# Side-chain substitutions in a minibinder against translation initiation factor 2 subunit beta

Target, translation initiation factor 2 subunit beta from Aeropyrum pernix: MSGSVLDEEAEKLMDYDYLLEKLYKKVPPKSGTSEYRIPEPQIIRIGSQTVIRNFREIAQALKRDPKLVARYLQKELATAASYEEESGQLILNVKVSRKVVNQFLQLFMKTYVRCPTCGSIDTKLLRQERAYMLKCEACGAEQPVKPI

Starting minibinder, 94 residues: GAERRLREDRRGLLRILRRAAGLSPALARRFRRAARDVLRRNPDPIAGMRALFRVAAEAMFARLGEGQPIDEVIVRGLEYQLRRLRRHEREAAQ

Folding the sequences together gives this model.
Amino acid sequence: MSGSVLDEEAEKLMDYDYLLEKLYKKVPPKSGTSEYRIPEPQIIRIGSQTVIRNFREIAQALKRDPKLVARYLQKELATAASYEEESGQLILNVKVSRKVVNQFLQLFMKTYVRCPTCGSIDTKLLRQERAYMLKCEACGAEQPVKPI
Amino acid sequence: GAERRLREDRRGLLRILRRAAGLSPALARRFRRAARDVLRRNPDPIAGMRALFRVAAEAMFARLGEGQPIDEVIVRGLEYQLRRLRRHEREAAQ
């Protein structure tokens, strides 16, 4: 290891709590102040239906299959949902505001994407029997989540 | 069982290390090499995980020495891996 200005502090190798304390003191206030942002839903209302035009982009930002996210919204909004693969659009058979869609997408992010241990969004959702397991690729934590 | 969980936790430490060093190609190369070297010198899985934890912490300090900020997410990941390391040590001592 080439030396750095911090090498002497790292030499307290067997005091891991000291190392963590020093690192936490160096974290800027509100580090990651830019909360990870889901693209704003582009909503068009047609009659009794709501169309999310950029749904593929939203699902990509959530790091999940658009069909899975569509099924989540279908369940939470108690309505039929049709994902159009070619256009990347989602059609919901209900009138719903952009704010409500955003609220459910943020809940999806919190529940099915973000690691509750470290806060990373670098996660996988693995199917096990009749449940899902959320596995964090950043820290390695695993936990069950309710099925969609 | 226990060996599989230990390998998975070591992979988690490697991911933390890459994220800590990732903005600087020179740091990334330096600490990737260091990680490989300490694992080679420490074939015992728990000793290897200990050594890898130190390399990850050193990468974070080196990043600070270059004036780059540390993301709280990365530090919480390292803290989680410390809890995992301590569990492995306790189970091996029984």
């Amino acid at each position: 290891m080439s030396g750095s200005v911090l090498d002497e502090e790292a030499e307290k190798l067997m005091d891991y709590d000291y190392l963590l304390e020093k690192l936490y003191k160096k974290v800027p206030p509100k580090s990651g102040t830019s909360e990870y942002r889901i693209p704003e839903p582009q909503i068009i209302r047609i009659g009794s239906q709501t169309v999310i035009r950029n749904f593929r982009e939203i699902a990509q930002a959530l790091k999940r299959d658009p069909k899975l996210v569509a099924r989540y919204l279908q369940k939470e909004l108690a309505t039929a949902a049709s994902y159009e693969e070619e256009s990347g659009q989602l059609i919901l058979n209900v009138k719903v505001s952009r704010k409500v869609v955003n609220q459910f997408l943020q809940l999806f992010m919190k529940t099915y994407v973000r690691c509750p241990t470290c806060g990373s969004i670098d996660t996988k959702l693995l199917r096990q029997e009749r449940a899902y397991m959320l596995k964090c690729e950043a820290c390695g934590a695993e936990q069950p989540v309710k099925p969609i | 069982g226990a060996e599989r969980r230990l390998r998975e936790d070591r992979r988690g430490l490697l991911r933390i290390l890459r994220r800590a060093a990732g903005l600087s190609p020179a740091l990334a190369r330096r600490f990737r090499r260091a990680a490989r070297d300490v694992l080679r010198r420490n074939p015992d899985p728990i000793a290897g995980m200990r050594a890898l934890f130190r390399v990850a912490a050193e990468a974070m300090f080196a990043r600070l020495g270059e004036g780059q900020p540390i993301d709280e997410v990365i530090v919480r990941g390292l803290e989680y891996q410390l809890r995992r390391l301590r569990r492995h040590e306790r189970e091996a001592a029984q």

The site has two parts. A target helix presents Tyr16, Leu19, Leu20, Leu23 and Tyr24, edged by Asp17, Lys22 and Lys26, to binder helices 3 and 4. Target loops around Cys118 and Cys139 meet binder helices 1 and 4. Every structure and every effect on binding reported here comes from computation, not experiment. The starting design serves as the first lead.

## Trial 1

Changing glutamate 58 to arginine, valine 73 to serine and leucine 85 to methionine leaves predicted affinity about level. Ser73 keeps target Cys118 and trades Ser120 for Thr33, Met85 sits more fully against target Tyr16, and Arg58 finds no steady partner. The current lead stands.

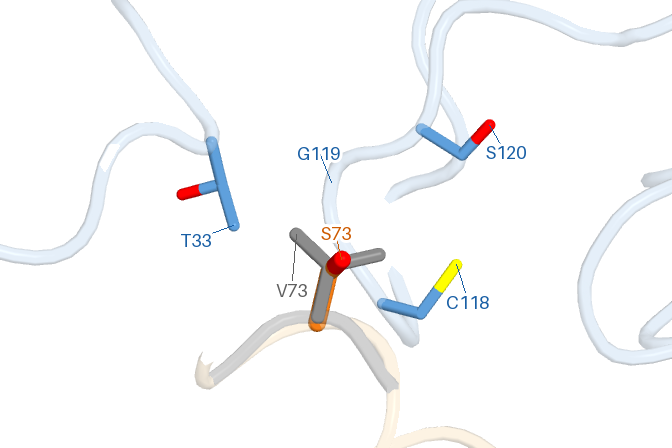
Valine 73 to serine near target Thr33, Cys118 and Ser120, with the old side chain gray, the new one orange and target residues blue. Throughout, dashed lines are the polar contacts of just the one model drawn; the text follows the consensus of the predictions, so the two can differ.

## Trial 2

With arginine 30 to histidine, glutamate 72 to valine and leucine 82 to arginine, predicted binding is essentially unchanged. Val72 touches target Val27, Pro29 and Ser31 but loses a backbone hydrogen bond, Arg82 pairs with target Asp17, and His30 makes no lasting contact. Packing lost elsewhere along the target helix may offset the gains. Nothing is kept.

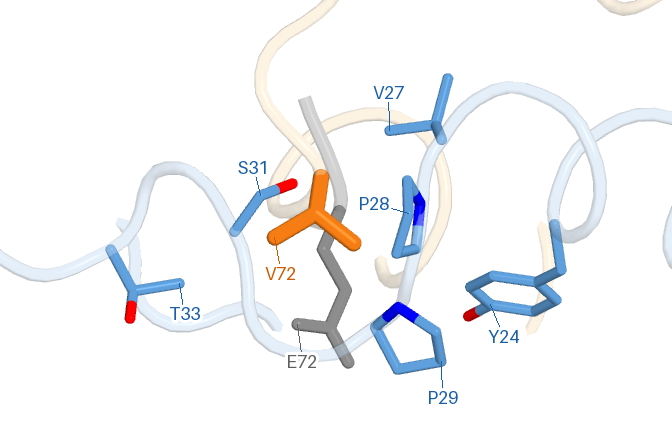
Glutamate 72 to valine beside target Val27, Pro29 and Ser31.

## Trial 3

Substituting phenylalanine 31 to tyrosine and tyrosine 80 to valine makes predicted affinity fall. In the current lead, Tyr80 lies against target Thr117, Cys139 and Ala141, while Phe31 has no steady contact. The variant cannot be placed reliably, so losing Tyr80 is a plausible but unproven cause.

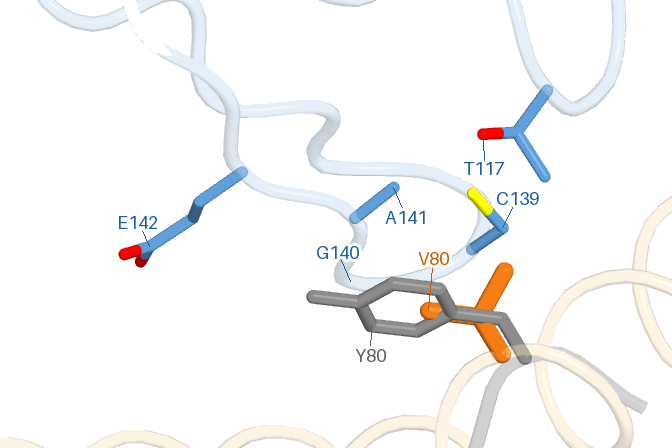
Tyrosine 80 to valine near target Thr117, Cys139 and Ala141.

## Trial 4

A variant with valine 75 to tyrosine and glutamate 79 to isoleucine is predicted to bind worse. Val75 originally meets target Leu23 and Tyr24, and Glu79 hydrogen-bonds to that tyrosine. The new geometry is uncertain, but isoleucine's side chain cannot make this bond, and a ring at 75 may crowd the helix.

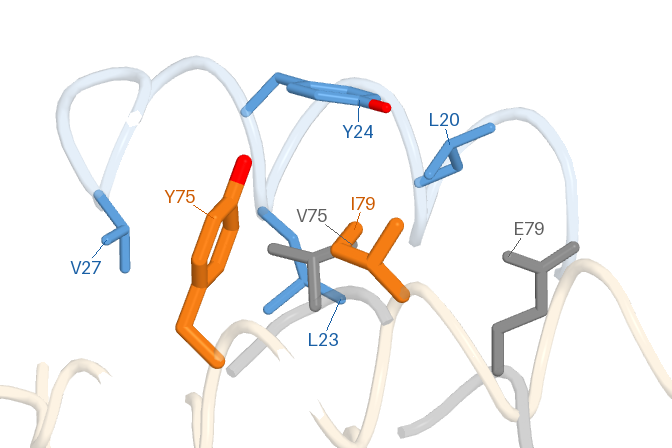
Valine 75 to tyrosine and glutamate 79 to isoleucine, with target Leu20, Leu23 and Tyr24.

## Trial 5

After methionine 60 to tyrosine and tyrosine 80 to methionine, predicted affinity falls. Both parts of the site are affected, since Met60 touches target Leu23 and Tyr80 covers the cysteine loops. No dependable complex emerges, and the two effects cannot be separated.

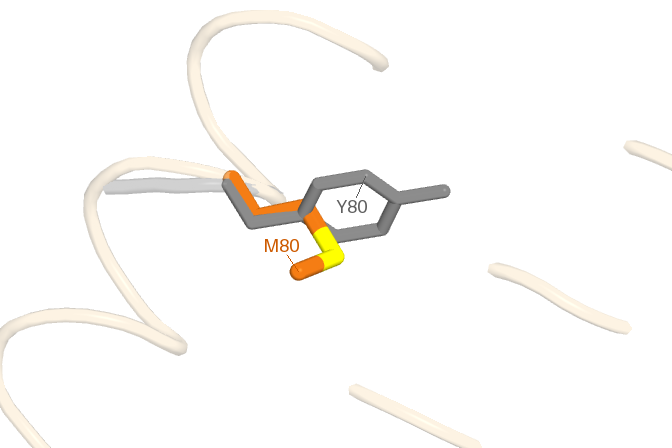
Tyrosine 80 to methionine, with the old binder overlaid on the new pose and no target residue close enough to draw.

## Trial 6

Glycine 48 to alanine, phenylalanine 61 to leucine and valine 73 to asparagine together leave predicted affinity much the same. Leu61 retains target Leu23 but gives up Leu19 and Lys22. Asn73 adds a hydrogen bond to the backbone of target Cys118, perhaps compensating, and Ala48 has no steady partner. The current lead remains.

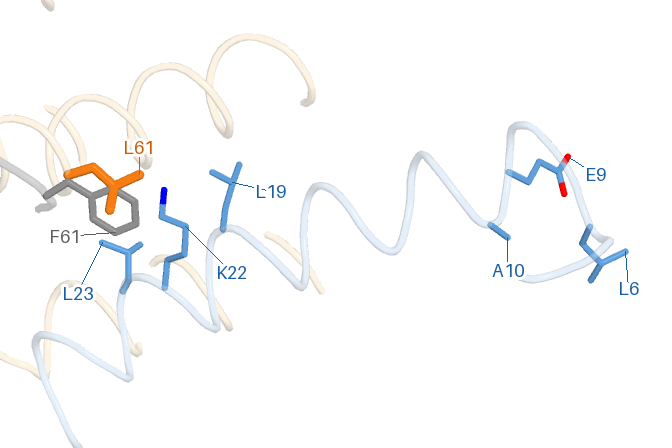
Phenylalanine 61 to leucine beside target Leu19, Lys22 and Leu23.

## Trial 7

With arginine 15 to lysine and arginine 54 to tryptophan, the design is predicted to bind about equally well. Lys15 preserves the salt bridge to target Glu137. Where Arg54 only grazes target Tyr16, Trp54 spreads over it and Val5, Glu11, Lys12 and Leu19. The contacts do not explain why this brings no gain, and neither substitution is retained.

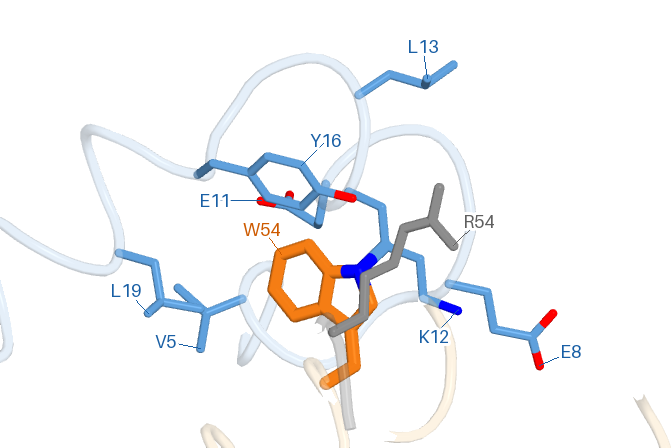
Arginine 54 to tryptophan among target Val5, Lys12, Tyr16 and Leu19.

## Trial 8

Arginine 15 to asparagine with tyrosine 80 to isoleucine lowers predicted affinity. The variant's placement is unreliable, but neutral asparagine cannot reproduce the salt bridge to target Glu137, and branched isoleucine probably fits target Thr117, Cys139 and Ala141 less well than tyrosine does.

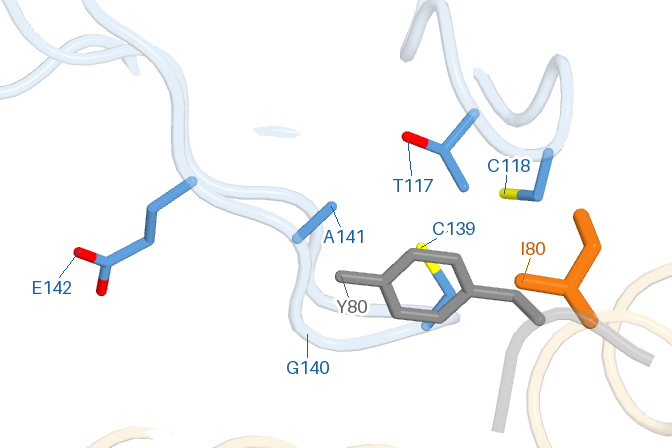
Tyrosine 80 to isoleucine near target Thr117, Cys139 and Ala141.

## Trial 9

On changing phenylalanine 53 to tryptophan and methionine 60 to leucine, predicted affinity rises. Phe53 reaches only target Tyr16, whereas the larger indole also covers Leu19 and Leu20. Leu60 keeps target Leu23, and binder Ile70 takes over from Glu72 against target Val27. Broader hydrophobic burial is a likely reason, though neither substitution is tested alone. Both enter the current lead.

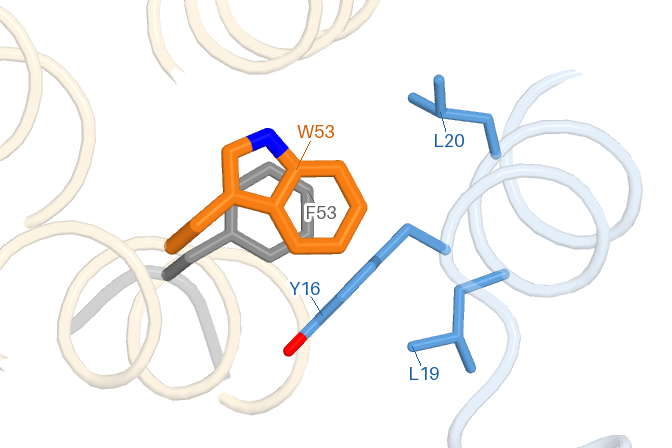
Phenylalanine 53 to tryptophan against target Tyr16, Leu19 and Leu20.

## Trial 10

Glycine 12 to arginine and glycine 65 to lysine produce no clear change in predicted affinity. Arg12 reaches target Gly140 and forms a salt bridge with Glu137, but repulsion from nearby target Lys135 may cancel the benefit. Lys65 makes no stable contact. Neither is carried forward.

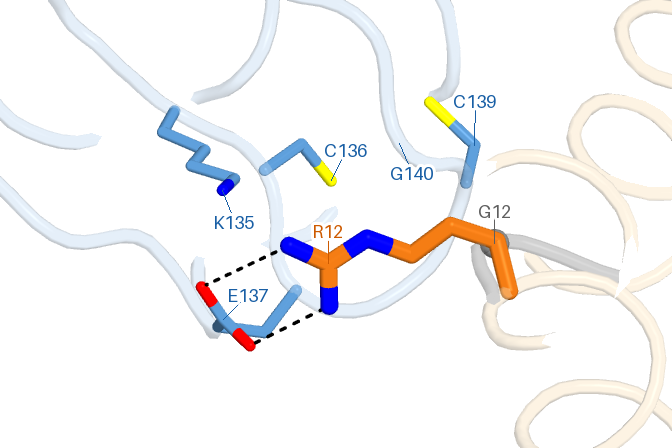
Glycine 12 to arginine near target Lys135, Glu137 and Gly140.

## Trial 11

With glutamate 8 to tyrosine and aspartate 71 to tryptophan, predicted affinity falls sharply. Glu8 lies near the like-charged target Glu142, and Asp71 only brushes target Val27. These marginal contacts do not explain so large a loss, and the variant has no trustworthy bound structure.

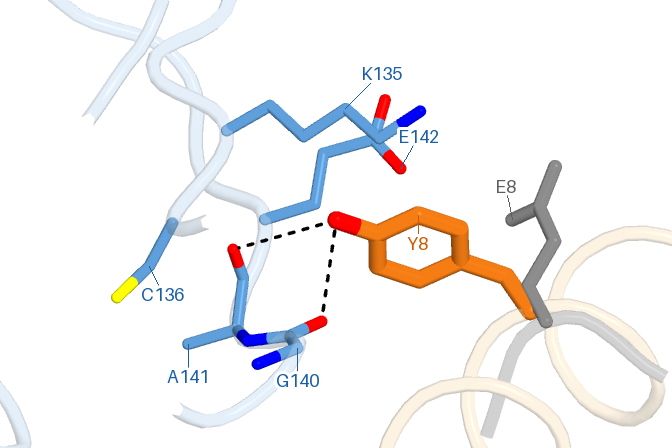
Glutamate 8 to tyrosine near target Lys135 and Glu142.

## Trial 12

The combination of phenylalanine 61 to arginine, glutamate 72 to glutamine and glutamate 79 to tryptophan is predicted to bind worse. Its arrangement is uncertain. Arg61 would bring positive charge toward target Lys22, and bulky Trp79 replaces the carboxylate that bonds to target Tyr24. Either could be costly, whereas Glu72 has little contact to lose.

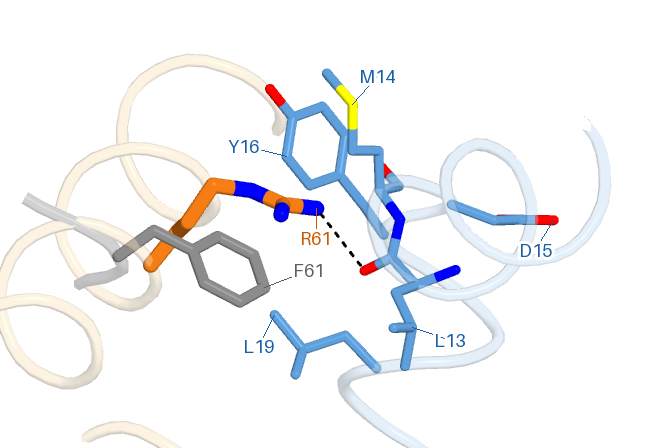
Phenylalanine 61 to arginine, with the old binder overlaid on the new pose, near target Leu13, Tyr16 and Leu19.

## Trial 13

Glycine 12 to arginine, glycine 77 to alanine and glutamate 79 to aspartate together raise predicted affinity. Arg12 again pairs with target Glu137, the methyl of Ala77 settles on target Cys139, and the shorter Asp79 keeps target Leu20 and the hydrogen bond to Tyr24. Because Arg12 brings no gain in trial 10, the other two may matter more; alanine also favors a helix more than glycine does. All three join the current lead.

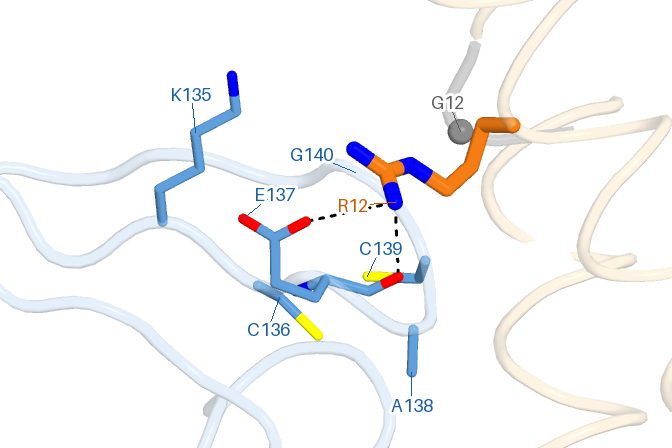
Glycine 12 to arginine beside target Lys135, Glu137 and Cys139.

## Trial 14

A design carrying isoleucine 70 to tryptophan, alanine 77 to phenylalanine and glutamine 81 to tryptophan is predicted to bind far worse. Ile70 normally rests on target Leu23, Lys26 and Val27, while Ala77 touches target Cys139 and Gln81 hydrogen-bonds to its backbone. Large rings may overfill these spaces, although no reliable model confirms this.

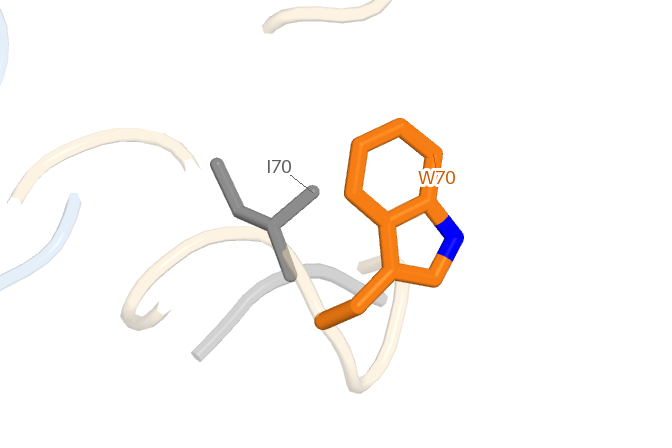
Isoleucine 70 to tryptophan, with the old binder overlaid on the new pose and no target residue within drawing range.

## Trial 15

Following phenylalanine 61 to glutamine and aspartate 79 to glutamate, predicted affinity falls. Gln61 only skims target Leu19, Lys22 and Leu23, and binder Trp53 loses Leu19. Glu79 keeps the partners of Asp79. The cause may be packing surrendered at 61 with nothing in return, though the extra length at 79 could contribute.

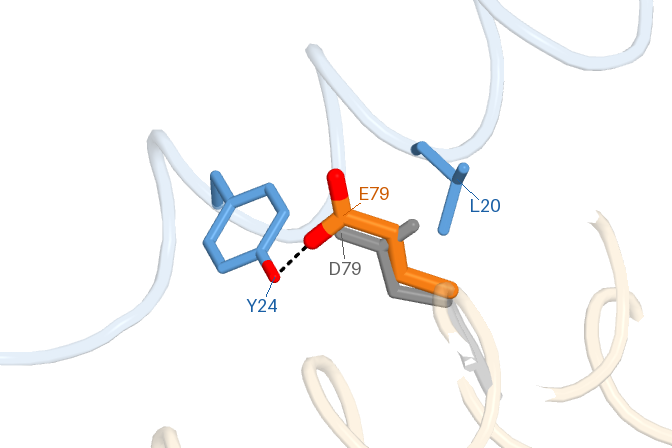
Aspartate 79 to glutamate beside target Leu20 and Tyr24.

## Trial 16

Arginine 54 to tryptophan plus phenylalanine 61 to valine lowers predicted affinity. Trp54 gains packing against target Asp15, Tyr16 and Leu19 and a hydrogen bond to Tyr16, but Val61 scarcely reaches the target helix. Since Trp54 is tolerated in trial 7, valine is the likelier cause.

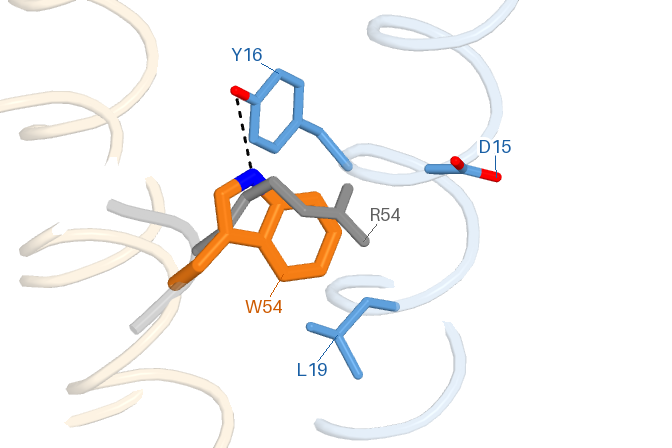
Arginine 54 to tryptophan with target Asp15, Tyr16 and Leu19.

## Trial 17

With valine 73 to arginine and tyrosine 80 to phenylalanine, the design is predicted to bind worse. Position 73 leaves target Ser120 for a salt bridge with Glu35 and a hydrogen bond to Tyr36, but approaches target Arg114. Phe80 preserves the ring's packing. Charge repulsion or the missing hydroxyl may outweigh the new bonds.

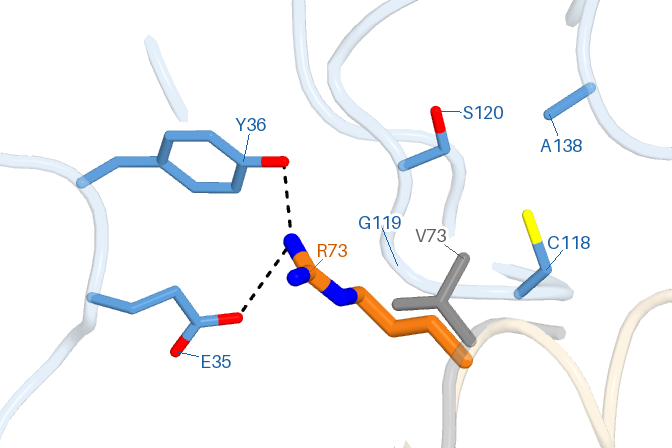
Valine 73 to arginine near target Glu35, Tyr36 and Cys118.

## Trial 18

The pairing of arginine 12 to methionine and phenylalanine 61 to aspartate is predicted to bind better. Met12 gives up arginine's polar bonds but still lies against target Glu137, Cys139 and Gly140, without a like charge beside Lys135. Asp61 exchanges aromatic packing for a salt bridge with target Lys22. Improved charge matching at either position could account for the gain, and both pass into the current lead.

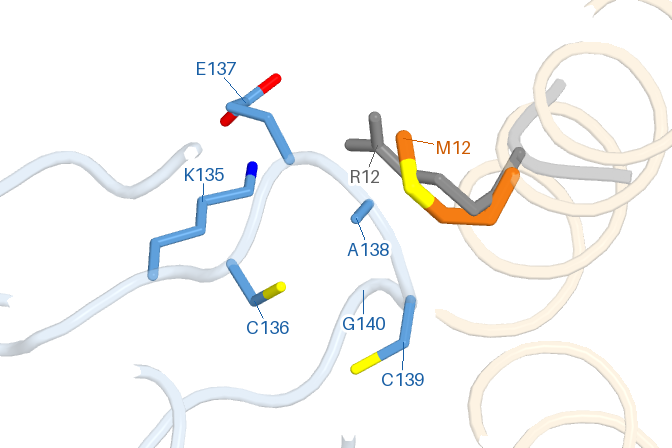
Arginine 12 to methionine near target Lys135, Glu137, Cys139 and Gly140.

## Trial 19

After tryptophan 53 to leucine and alanine 77 to arginine, predicted affinity falls steeply. The complex cannot be modelled with confidence. Leucine probably covers less of target Tyr16, Leu19 and Leu20, and arginine may not fit where a methyl meets target Cys139. Both are discarded.

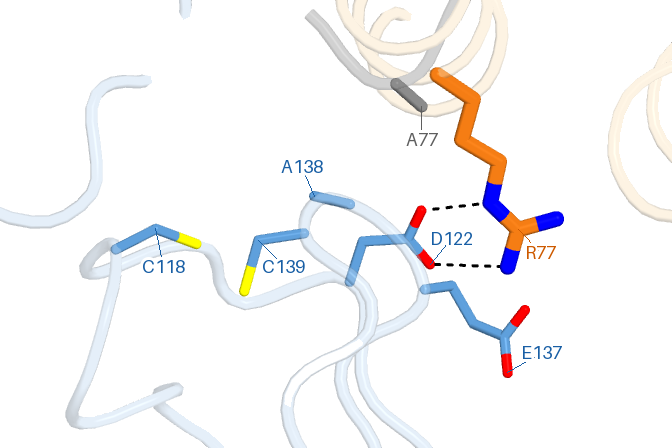
Alanine 77 to arginine near target Cys118, Glu137 and Cys139.

## The final design

The best design is that of trial 18: GAERRLREDRRMLLRILRRAAGLSPALARRFRRAARDVLRRNPDPIAGMRALWRVAAEALDARLGEGQPIDEVIVRALDYQLRRLRRHEREAAQ

It differs from the start by Met12, Trp53, Leu60, Asp61, Ala77 and Asp79. It is predicted to bind far better, with moderate confidence in the modelled interface.

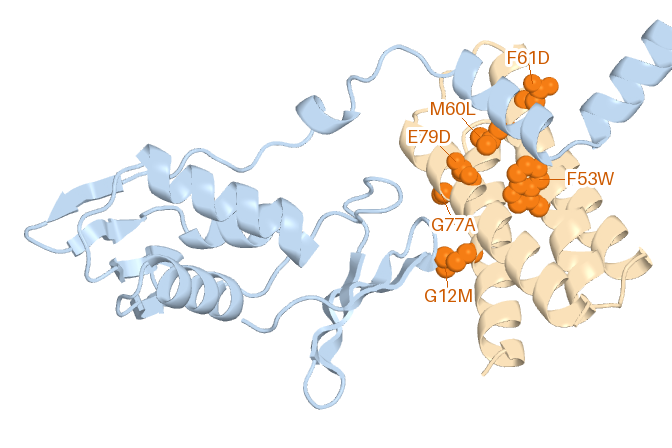
The final complex, with the target pale blue, the binder pale orange and side chains that differ from the start as orange spheres.

## What the target wants from a binder

Because substitutions come in groups, preferences at single positions are inferences. Along the target helix, the predictions favor a broad aromatic at binder position 53 over target Tyr16, Leu19 and Leu20, supported by aliphatic residues at 60, 70, 75 and 82. Polar partners line this patch: binder Asp79 with target Tyr24, Asp61 with target Lys22, and Arg86 with target Asp17. Position 61 appears to need either hydrophobic reach or a negative charge.

At the cysteine loops, the predictions favor tyrosine at 80, a small alanine at 77 and uncharged packing at 12, while binder Arg15 pairs with target Glu137 and Gln81 bonds to the backbone of target Cys139.

They disfavor designs that replace Tyr80, put bulky residues at 70, 71, 75, 77, 79 or 81, or abandon packing at 61 without compensation. Extra contacts at 54 or 73 do not reliably raise predicted affinity.